# Nanobody variants against a Tenacibaculum lipocalin-like domain-containing protein

Target sequence: MKKLVLALFLGLLTFTVKAQEVETILTSGKWFIESIQEKGEEPELASNKTDEWLVFSKDGKVEENHFGDSKTFSWTYDKSKKMIKLSGDETIFHRVIEISESKLIIELVEDLENSDDNLMITYIK

Starting nanobody (VHH): EVQLLESGGGEVQPGGSLRLSCAASGFNFSGYWMSWYRQAPGKQREWVSVIRFSGKAYYAESVKGRFTISRDNAKNTLYLQMSSLRAEDTAVYYCAKMGFFMGKITPDYWGQGTLVTVKP

Computed backbone of the complex, before any changes:
Amino acid sequence: MKKLVLALFLGLLTFTVKAQEVETILTSGKWFIESIQEKGEEPELASNKTDEWLVFSKDGKVEENHFGDSKTFSWTYDKSKKMIKLSGDETIFHRVIEISESKLIIELVEDLENSDDNLMITYIK
Amino acid sequence: EVQLLESGGGEVQPGGSLRLSCAASGFNFSGYWMSWYRQAPGKQREWVSVIRFSGKAYYAESVKGRFTISRDNAKNTLYLQMSSLRAEDTAVYYCAKMGFFMGKITPDYWGQGTLVTVKP
């Protein structure tokens, strides 16, 4: 009885920790642009770390602001492909390269001219 | 506020050369891609060249081998060296800052333009 309950509890705890979703982290606060990097090049820092940002909301909206100009898109996350699908006047896909409590790195997908020159954007909280 | 000011336009004979400049302020110039566009009378504005923050440059097919885009991040200045100029290069040339809406790269701020006239 105790050994079976302990095994189930440990299994549930392990699954709970591994089940933390990218969506929970994405929606946990405001993401400020830190740098933009061409693959294989050194990153270049944004002009200041307060003027350009993203906020993902749990209602499926994302607000992007540049120098006070805001635009809102719809978003979903494809967990199997690790892609953010952004929808507005057109549909755009971004691959999540890295995400943590404090850092988000995305890669531009579907850039027809730059398949060999992928652009990566780093955000911080 | 973001500001872009082009200069260096003028009249030139075919086969001649000009260098355009774009003085930038109000943003971290080195952190953004920069572009030149042009607009001939009665035509839509068309892309000419882009330079990434790494210095890697790309060109419209019509200007490859004749135009060179460059940047001086210490002076917040974008350049376009134009050579072997042709009558079809006559246009108002615009400096553009490239924005990053969801990683999609599109112009978000424009200069006022500088006129280049190539005369026969």
């Amino acid at each position: 009885m105790k050994k079976l309950v302990l095994a189930l509890f440990l299994g549930l705890l392990t699954f709970t920790v591994k089940a933390q979703e990218v969506e929970t982290i994405l929606t946990s606060g405001k993401w400020f642009i830190e740098s933009i990097q061409e693959k294989g090049e050194e990153p270049e820092l944004a002009s200041n770390k307060t003027d350009e940002w993203l906020v993902f909301s749990k209602d499926g909206k994302v607000e992007e602001n540049h120098f006070g100009d805001s635009k809102t898109f719809s978003w979903t996350y494809d967990k199997s492909k690790k892609m953010i699908k952004l929808s507005g006047d057109e549909t755009i896909f971004h691959r999540v390269i890295e995400i943590s409590e404090s850092k988000l790195i995305i890669e531009l997908v579907e850039d027809l001219e730059n398949s060999d020159d992928n652009l990566m954007i780093t955000y911080i909280k | 506020e973001v500001q872009l000011l082009e200069s260096g336009g003028g009249e030139v004979q075919p086969g001649g050369s000009l260098r355009l400049s774009c003085a930038a302020s109000g943003f971290n110039f080195s952190g953004y891609w920069m572009s030149w566009y042009r607009q001939a009378p009665g035509k839509q504005r068309e892309w000419v060249s882009v330079i990434r923050f790494s210095g890697k440059a790309y060109y419209a097919e019509s200007v490859k081998g004749r135009f060179t885009i460059s940047r001086d991040n210490a002076k917040n200045t974008l350049y376009l060296q134009m050579s072997s100029l042709r009558a079809e290069d006559t246009a108002v040339y615009y400096c553009a800052k490239m924005g990053f809406f969801m990683g999609k790269i599109t112009p978000d701020y424009w200069g006022q333009g500088t006129l280049v006239t190539v005369k026969p």

The site on this lipocalin-like protein combined acidic residues (E38, E41, E44, E52), hydrophobic strand residues (I36, F73, L86, I92) and the loop residue F67. The binder's CDR1 lay near target F67, CDR2 faced the acidic loop, and CDR3 covered the strands. Numbering is sequential along each chain and follows no antibody scheme. All structures and binding outcomes here were computed, not measured.

## CDR1 and CDR2 around target E44 and E52

The first candidate carried G31->R, at a CDR1 glycine that grazed target L45. Computed binding was essentially unchanged, and the start remained the running best. R31 rested against target I36, E44 and A46 and formed a salt bridge with E52. The contacts did not explain why this brought no benefit.

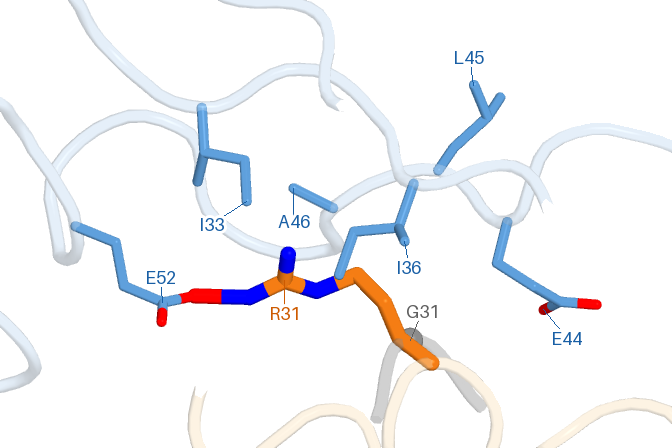
G31->R near target I36, E44, A46 and E52, with the old side chain gray, the new one orange and target residues blue. Only one of the repeated predictions is pictured each time, with dashes for its possible hydrogen bonds; a bond that most other predictions lack is treated as absent in the text.

R52->F + F53->T replaced a binder arginine paired with target E38 and a phenylalanine lying against target I36 and E44. This candidate scored below the running best. It could not be placed reliably, so the loss of a charge pair or of aromatic packing was only a possible cause.

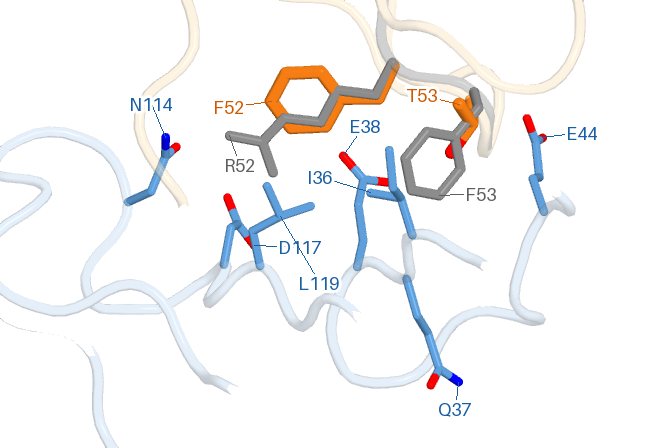
R52->F + F53->T laid onto the earlier design's pose, near target I36, E38 and E44.

F53->R changed only the ring that touched target I36 and E44. Predicted affinity was far higher, and the candidate became the running best. R53 formed salt bridges with target E44 and E52, while binder W33 gained a hydrogen bond to target E44. A long cationic side chain probably suited these carboxylates better than a neutral ring did.

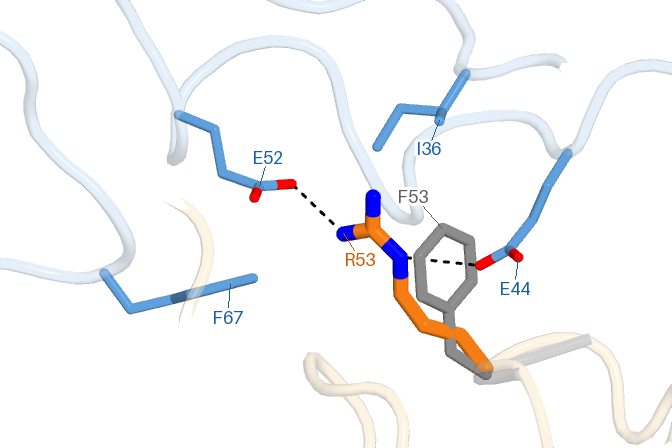
F53->R with the old binder laid onto the new pose, near target I36, E44, E52 and F67.

G31->L was made at a glycine that now brushed target F67. Computed binding went down. L31 contacted target E44, L45 and A46, but the pose shifted and binder W33 lost its hydrogen bond to target E44. Bulk here may have carried a cost, which the earlier arginine could offset with a salt bridge.

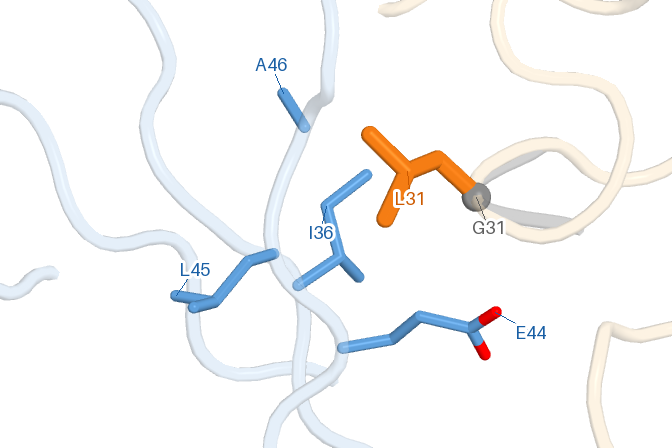
G31->L with the old binder laid onto the new pose, near target E44, L45 and A46.

## The acidic patch and the strand surface

In R52->V + F101->N, the outgoing arginine had formed salt bridges with target E38 and E44, and the CDR3 phenylalanine had covered target E64, H66, D69, K71 and F73. The candidate scored about level with the running best and was not kept. V52 touched target E44, N101 hydrogen-bonded to target D89, and the CDR3 backbone exchanged a bond to target H66 for bonds to K71 and E64. These polar contacts may have balanced the losses.

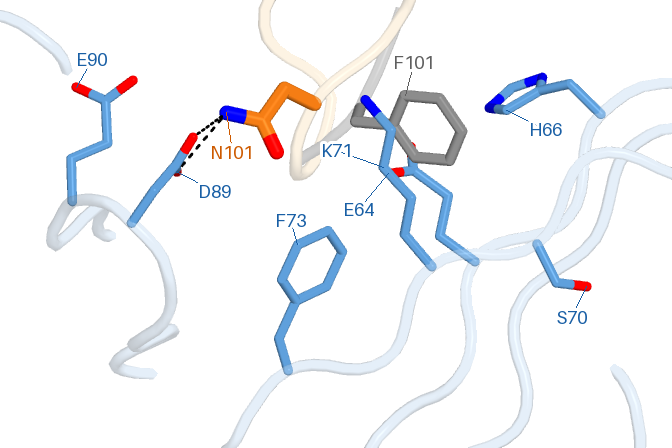
F101->N among target E64, H66, K71, F73 and D89.

N28->T + R52->N altered a CDR1 asparagine beside target F67 and the same salt-bridging arginine. The pair was predicted to boost binding and was carried forward. T28 still touched target F67, and N52 lay against target E44. Binder Y58 gained a hydrogen bond to target E38, and binder S54 a backbone hydrogen bond to target E44. A shorter residue at 52 may have let CDR2 settle against the loop, although neither substitution was tested alone.

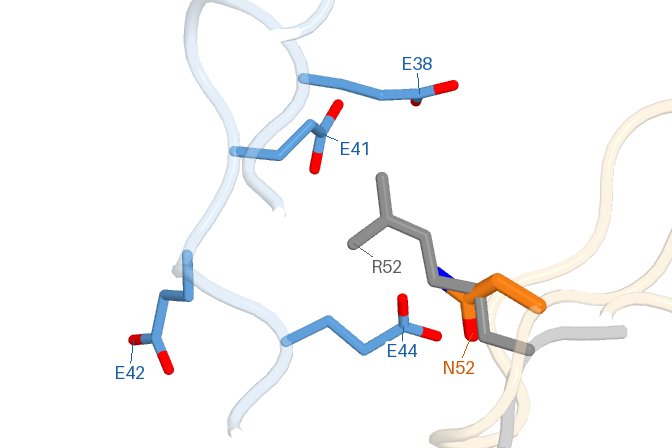
R52->N beside target E38, E41, E42 and E44.

R53->F removed the arginine that paired with target E44 and E52. The candidate was predicted to bind far more weakly. F53 leaned on target I36 and E44, while binder W33 and S54 lost their hydrogen bonds to target E44. The arginine apparently supported its neighbours as well as supplying charge.

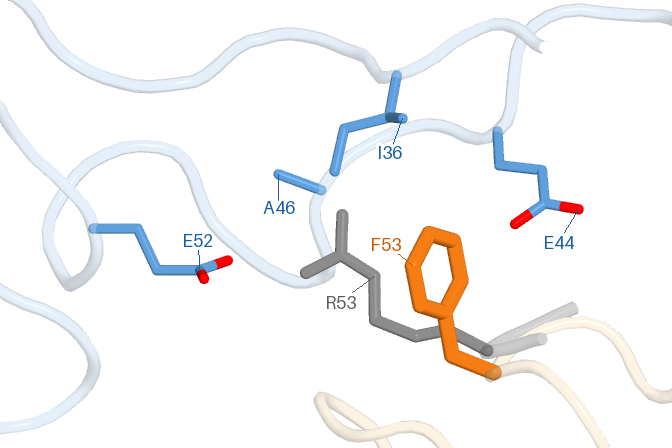
R53->F near target I36, E44, A46 and E52.

R53->M exchanged that same salt-bridging residue for a flexible, uncharged one. Predicted affinity was far lower. No dependable pose emerged, but the result suggested that length and flexibility could not stand in for the charged group.

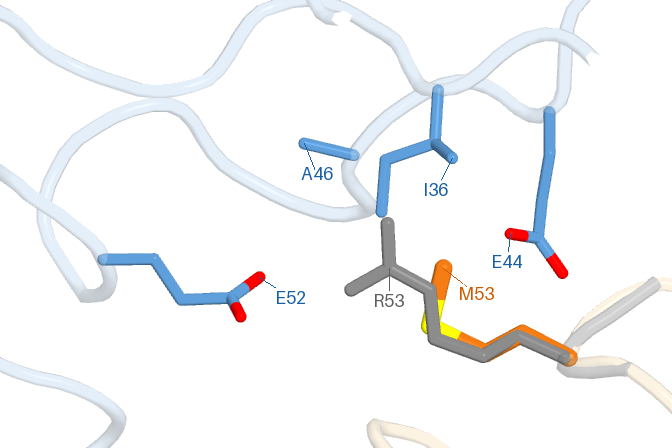
R53->M laid onto the earlier design's pose, near target I36, E44 and E52.

F100->R + G103->R changed CDR3. Binder F100 had nestled against target I33, I36, H66 and I121, while binder G103 had skimmed target E64, H94, L108, L119 and I121. Computed binding went down sharply. The binding geometry was uncertain, though large charged side chains were plausibly a poor match for this mostly hydrophobic surface. Their separate effects were unknown.

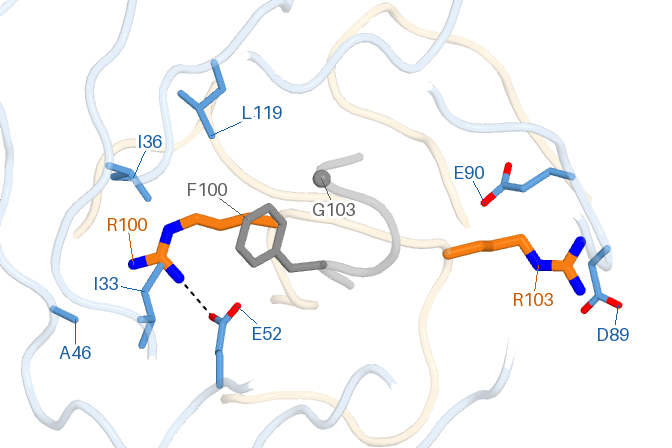
F100->R + G103->R with target I33, I36, E52, D89, E90 and L119.

## CDR2 along target E38 to E42

K56->R replaced a binder lysine that formed a salt bridge with target E41. The candidate was predicted to bind more tightly and became the running best. R56 kept that pairing, added a salt bridge to target E38 and hydrogen-bonded to the backbone of target E42. Binder N52 also gained hydrogen bonds to target E38 and E44. Since the charge was unchanged, the benefit probably came from the broad guanidinium group, which can engage several acceptors at once.

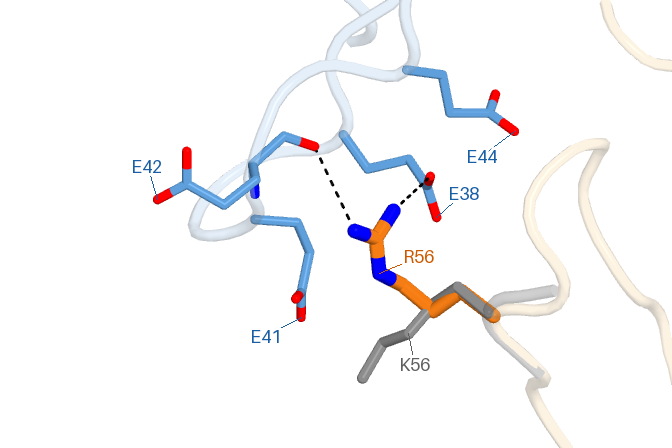
K56->R beside target E38, E41, E42 and E44.

Y58->R + I105->V changed a tyrosine hydrogen-bonded to target E38 and a CDR3 isoleucine resting on target L119. Predicted affinity hardly moved, and the running best stood. R58 formed salt bridges with target E38 and E41, whereas V105 scarcely reached target L119 and binder N52 lost its bond to target E38. Added charge pairing may have been cancelled by these losses.

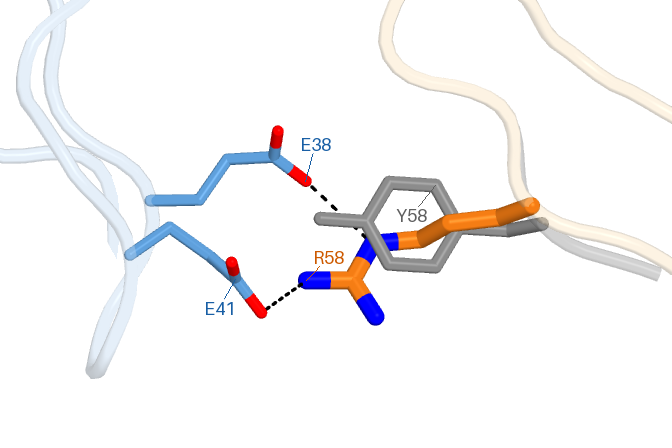
Y58->R beside target E38 and E41.

## Contacts with target F67, E44 and the strands

Y32->L replaced a CDR1 ring that lay against target F67. The candidate scored far below the running best. L32 made no lasting contact with the target, and binder F101 no longer touched target S70. Leucine probably lacked the reach and flat face needed to meet the target's ring.

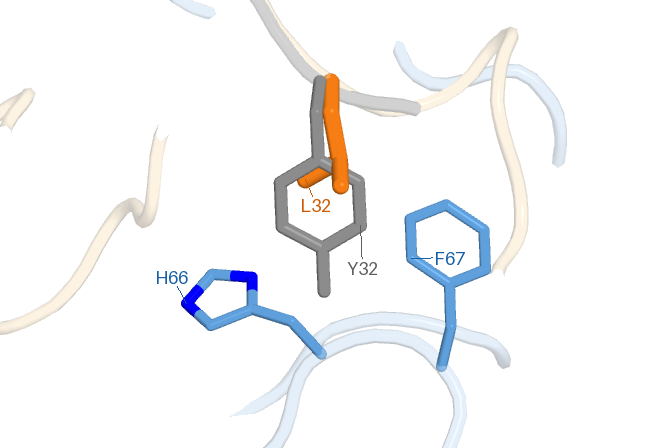
Y32->L near target H66 and F67.

R53->F was then made with binder R56 in place, removing an arginine that had a salt bridge to target E52 and a backbone hydrogen bond to target E44. It was predicted to diminish binding greatly. F53 again met target I36 and E44, and the hydrogen bonds from binder W33 and S54 to target E44 disappeared. Binder R56 gained a salt bridge to target E44, which evidently could not compensate.

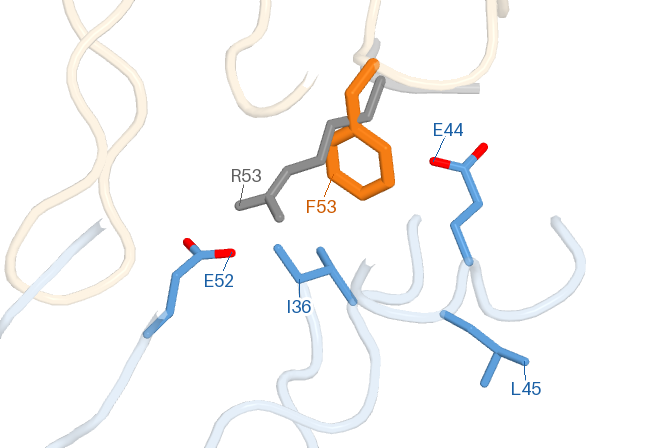
R53->F near target I36, E44, L45 and E52.

N52->G removed the binder amide that hydrogen-bonded to target E38 and E44. Predicted affinity was lower. G52 made only glancing contact with target E44, and binder R56 lost its salt bridge to target E38, although binder S54 gained contacts with target E44. The asparagine likely helped to organize this polar network, and glycine may also have loosened the loop.

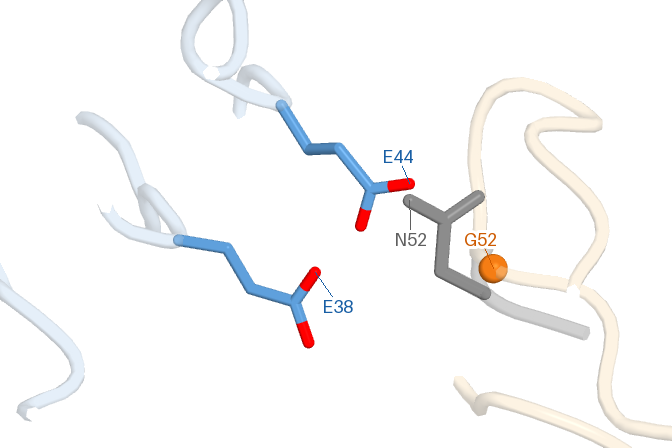
N52->G beside target E38 and E44.

G31->M + F100->R altered the glycine close to target F67 and the phenylalanine seated on target I36, H66 and I121. This candidate was predicted to bind more weakly. M31 contacted target I33, I36 and A46, and R100 paired with target E52, but the binder shifted and its W33 lost contacts with target E38 and E44. Either substitution could have caused the displacement, which seemed to outweigh the new interactions.

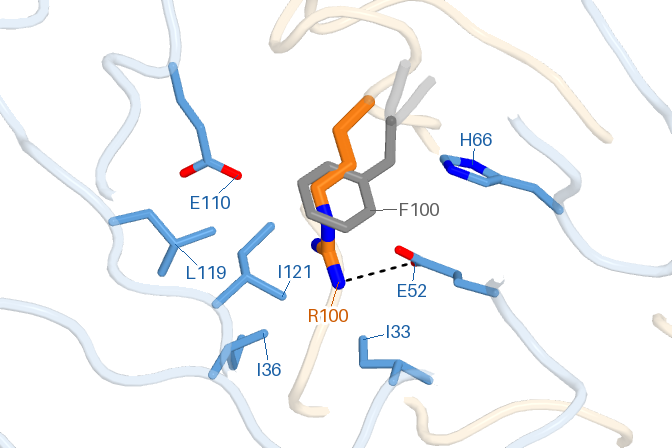
F100->R among target I33, I36, E52, H66 and I121.

S54->F + M102->Y changed a serine with a backbone hydrogen bond to target E44 and a methionine tucked against target F73, L86 and I92, with backbone bonds to E64 and H94. Computed binding went down steeply. F54 lay on target E44, and Y102 touched target F73, G88 and I92, but neither retained those backbone bonds. Binder R53, R56 and Y58 also lost contacts with the acidic loop. A rigid ring may have been too bulky at either position or at both.

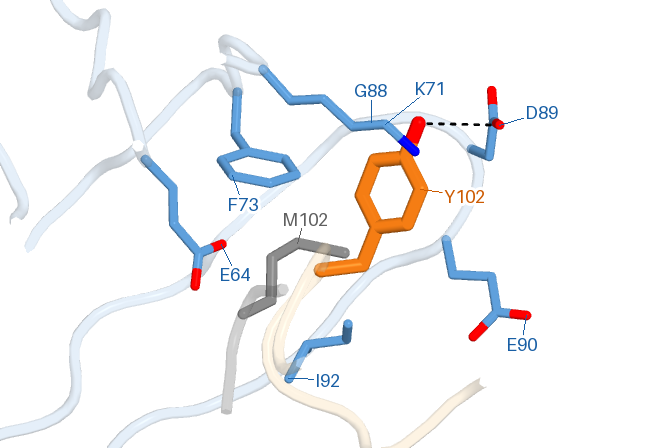
M102->Y among target E64, F73, G88 and I92.

## The whole interface

The best design overall carried N28->T + R52->N + F53->R + K56->R. Its predicted affinity was far higher than that of the start, and its interface was modelled with confidence.

Final nanobody: EVQLLESGGGEVQPGGSLRLSCAASGFTFSGYWMSWYRQAPGKQREWVSVINRSGRAYYAESVKGRFTISRDNAKNTLYLQMSSLRAEDTAVYYCAKMGFFMGKITPDYWGQGTLVTVKP

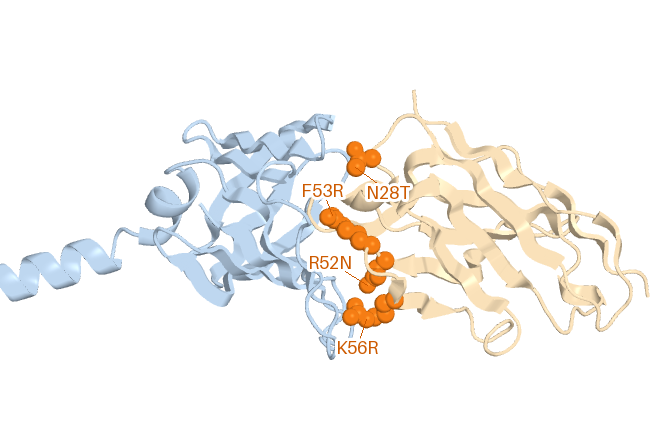
The whole final complex, with the target pale blue, the binder pale orange and side chains that differ from the start as orange spheres.

Against the target's acidic patch, the predictions favored a polar, cationic CDR2. The clearest preference was for arginine at binder position 53, facing target E44 and E52, followed by arginine at 56, facing target E38 and E41. Asparagine at binder position 52 was preferred to glycine. Placement seemed to matter more than total charge, since candidates with an extra arginine at 31 or 58 brought no gain.

Elsewhere, the predictions favored keeping aromatic and hydrophobic packing: binder Y32 against target F67, binder F100 against target I36 and I121, and the flexible binder M102 against target F73, L86 and I92. The evidence for F100 and M102 came only from paired substitutions, and binder F101 proved replaceable in one such pair. Changes to avoid in the binder were an uncharged residue at 53, loss of the ring at 32, hydrophobic bulk at 31 and, less certainly, arginines at 100 and 103 or aromatic rings at 54 and 102.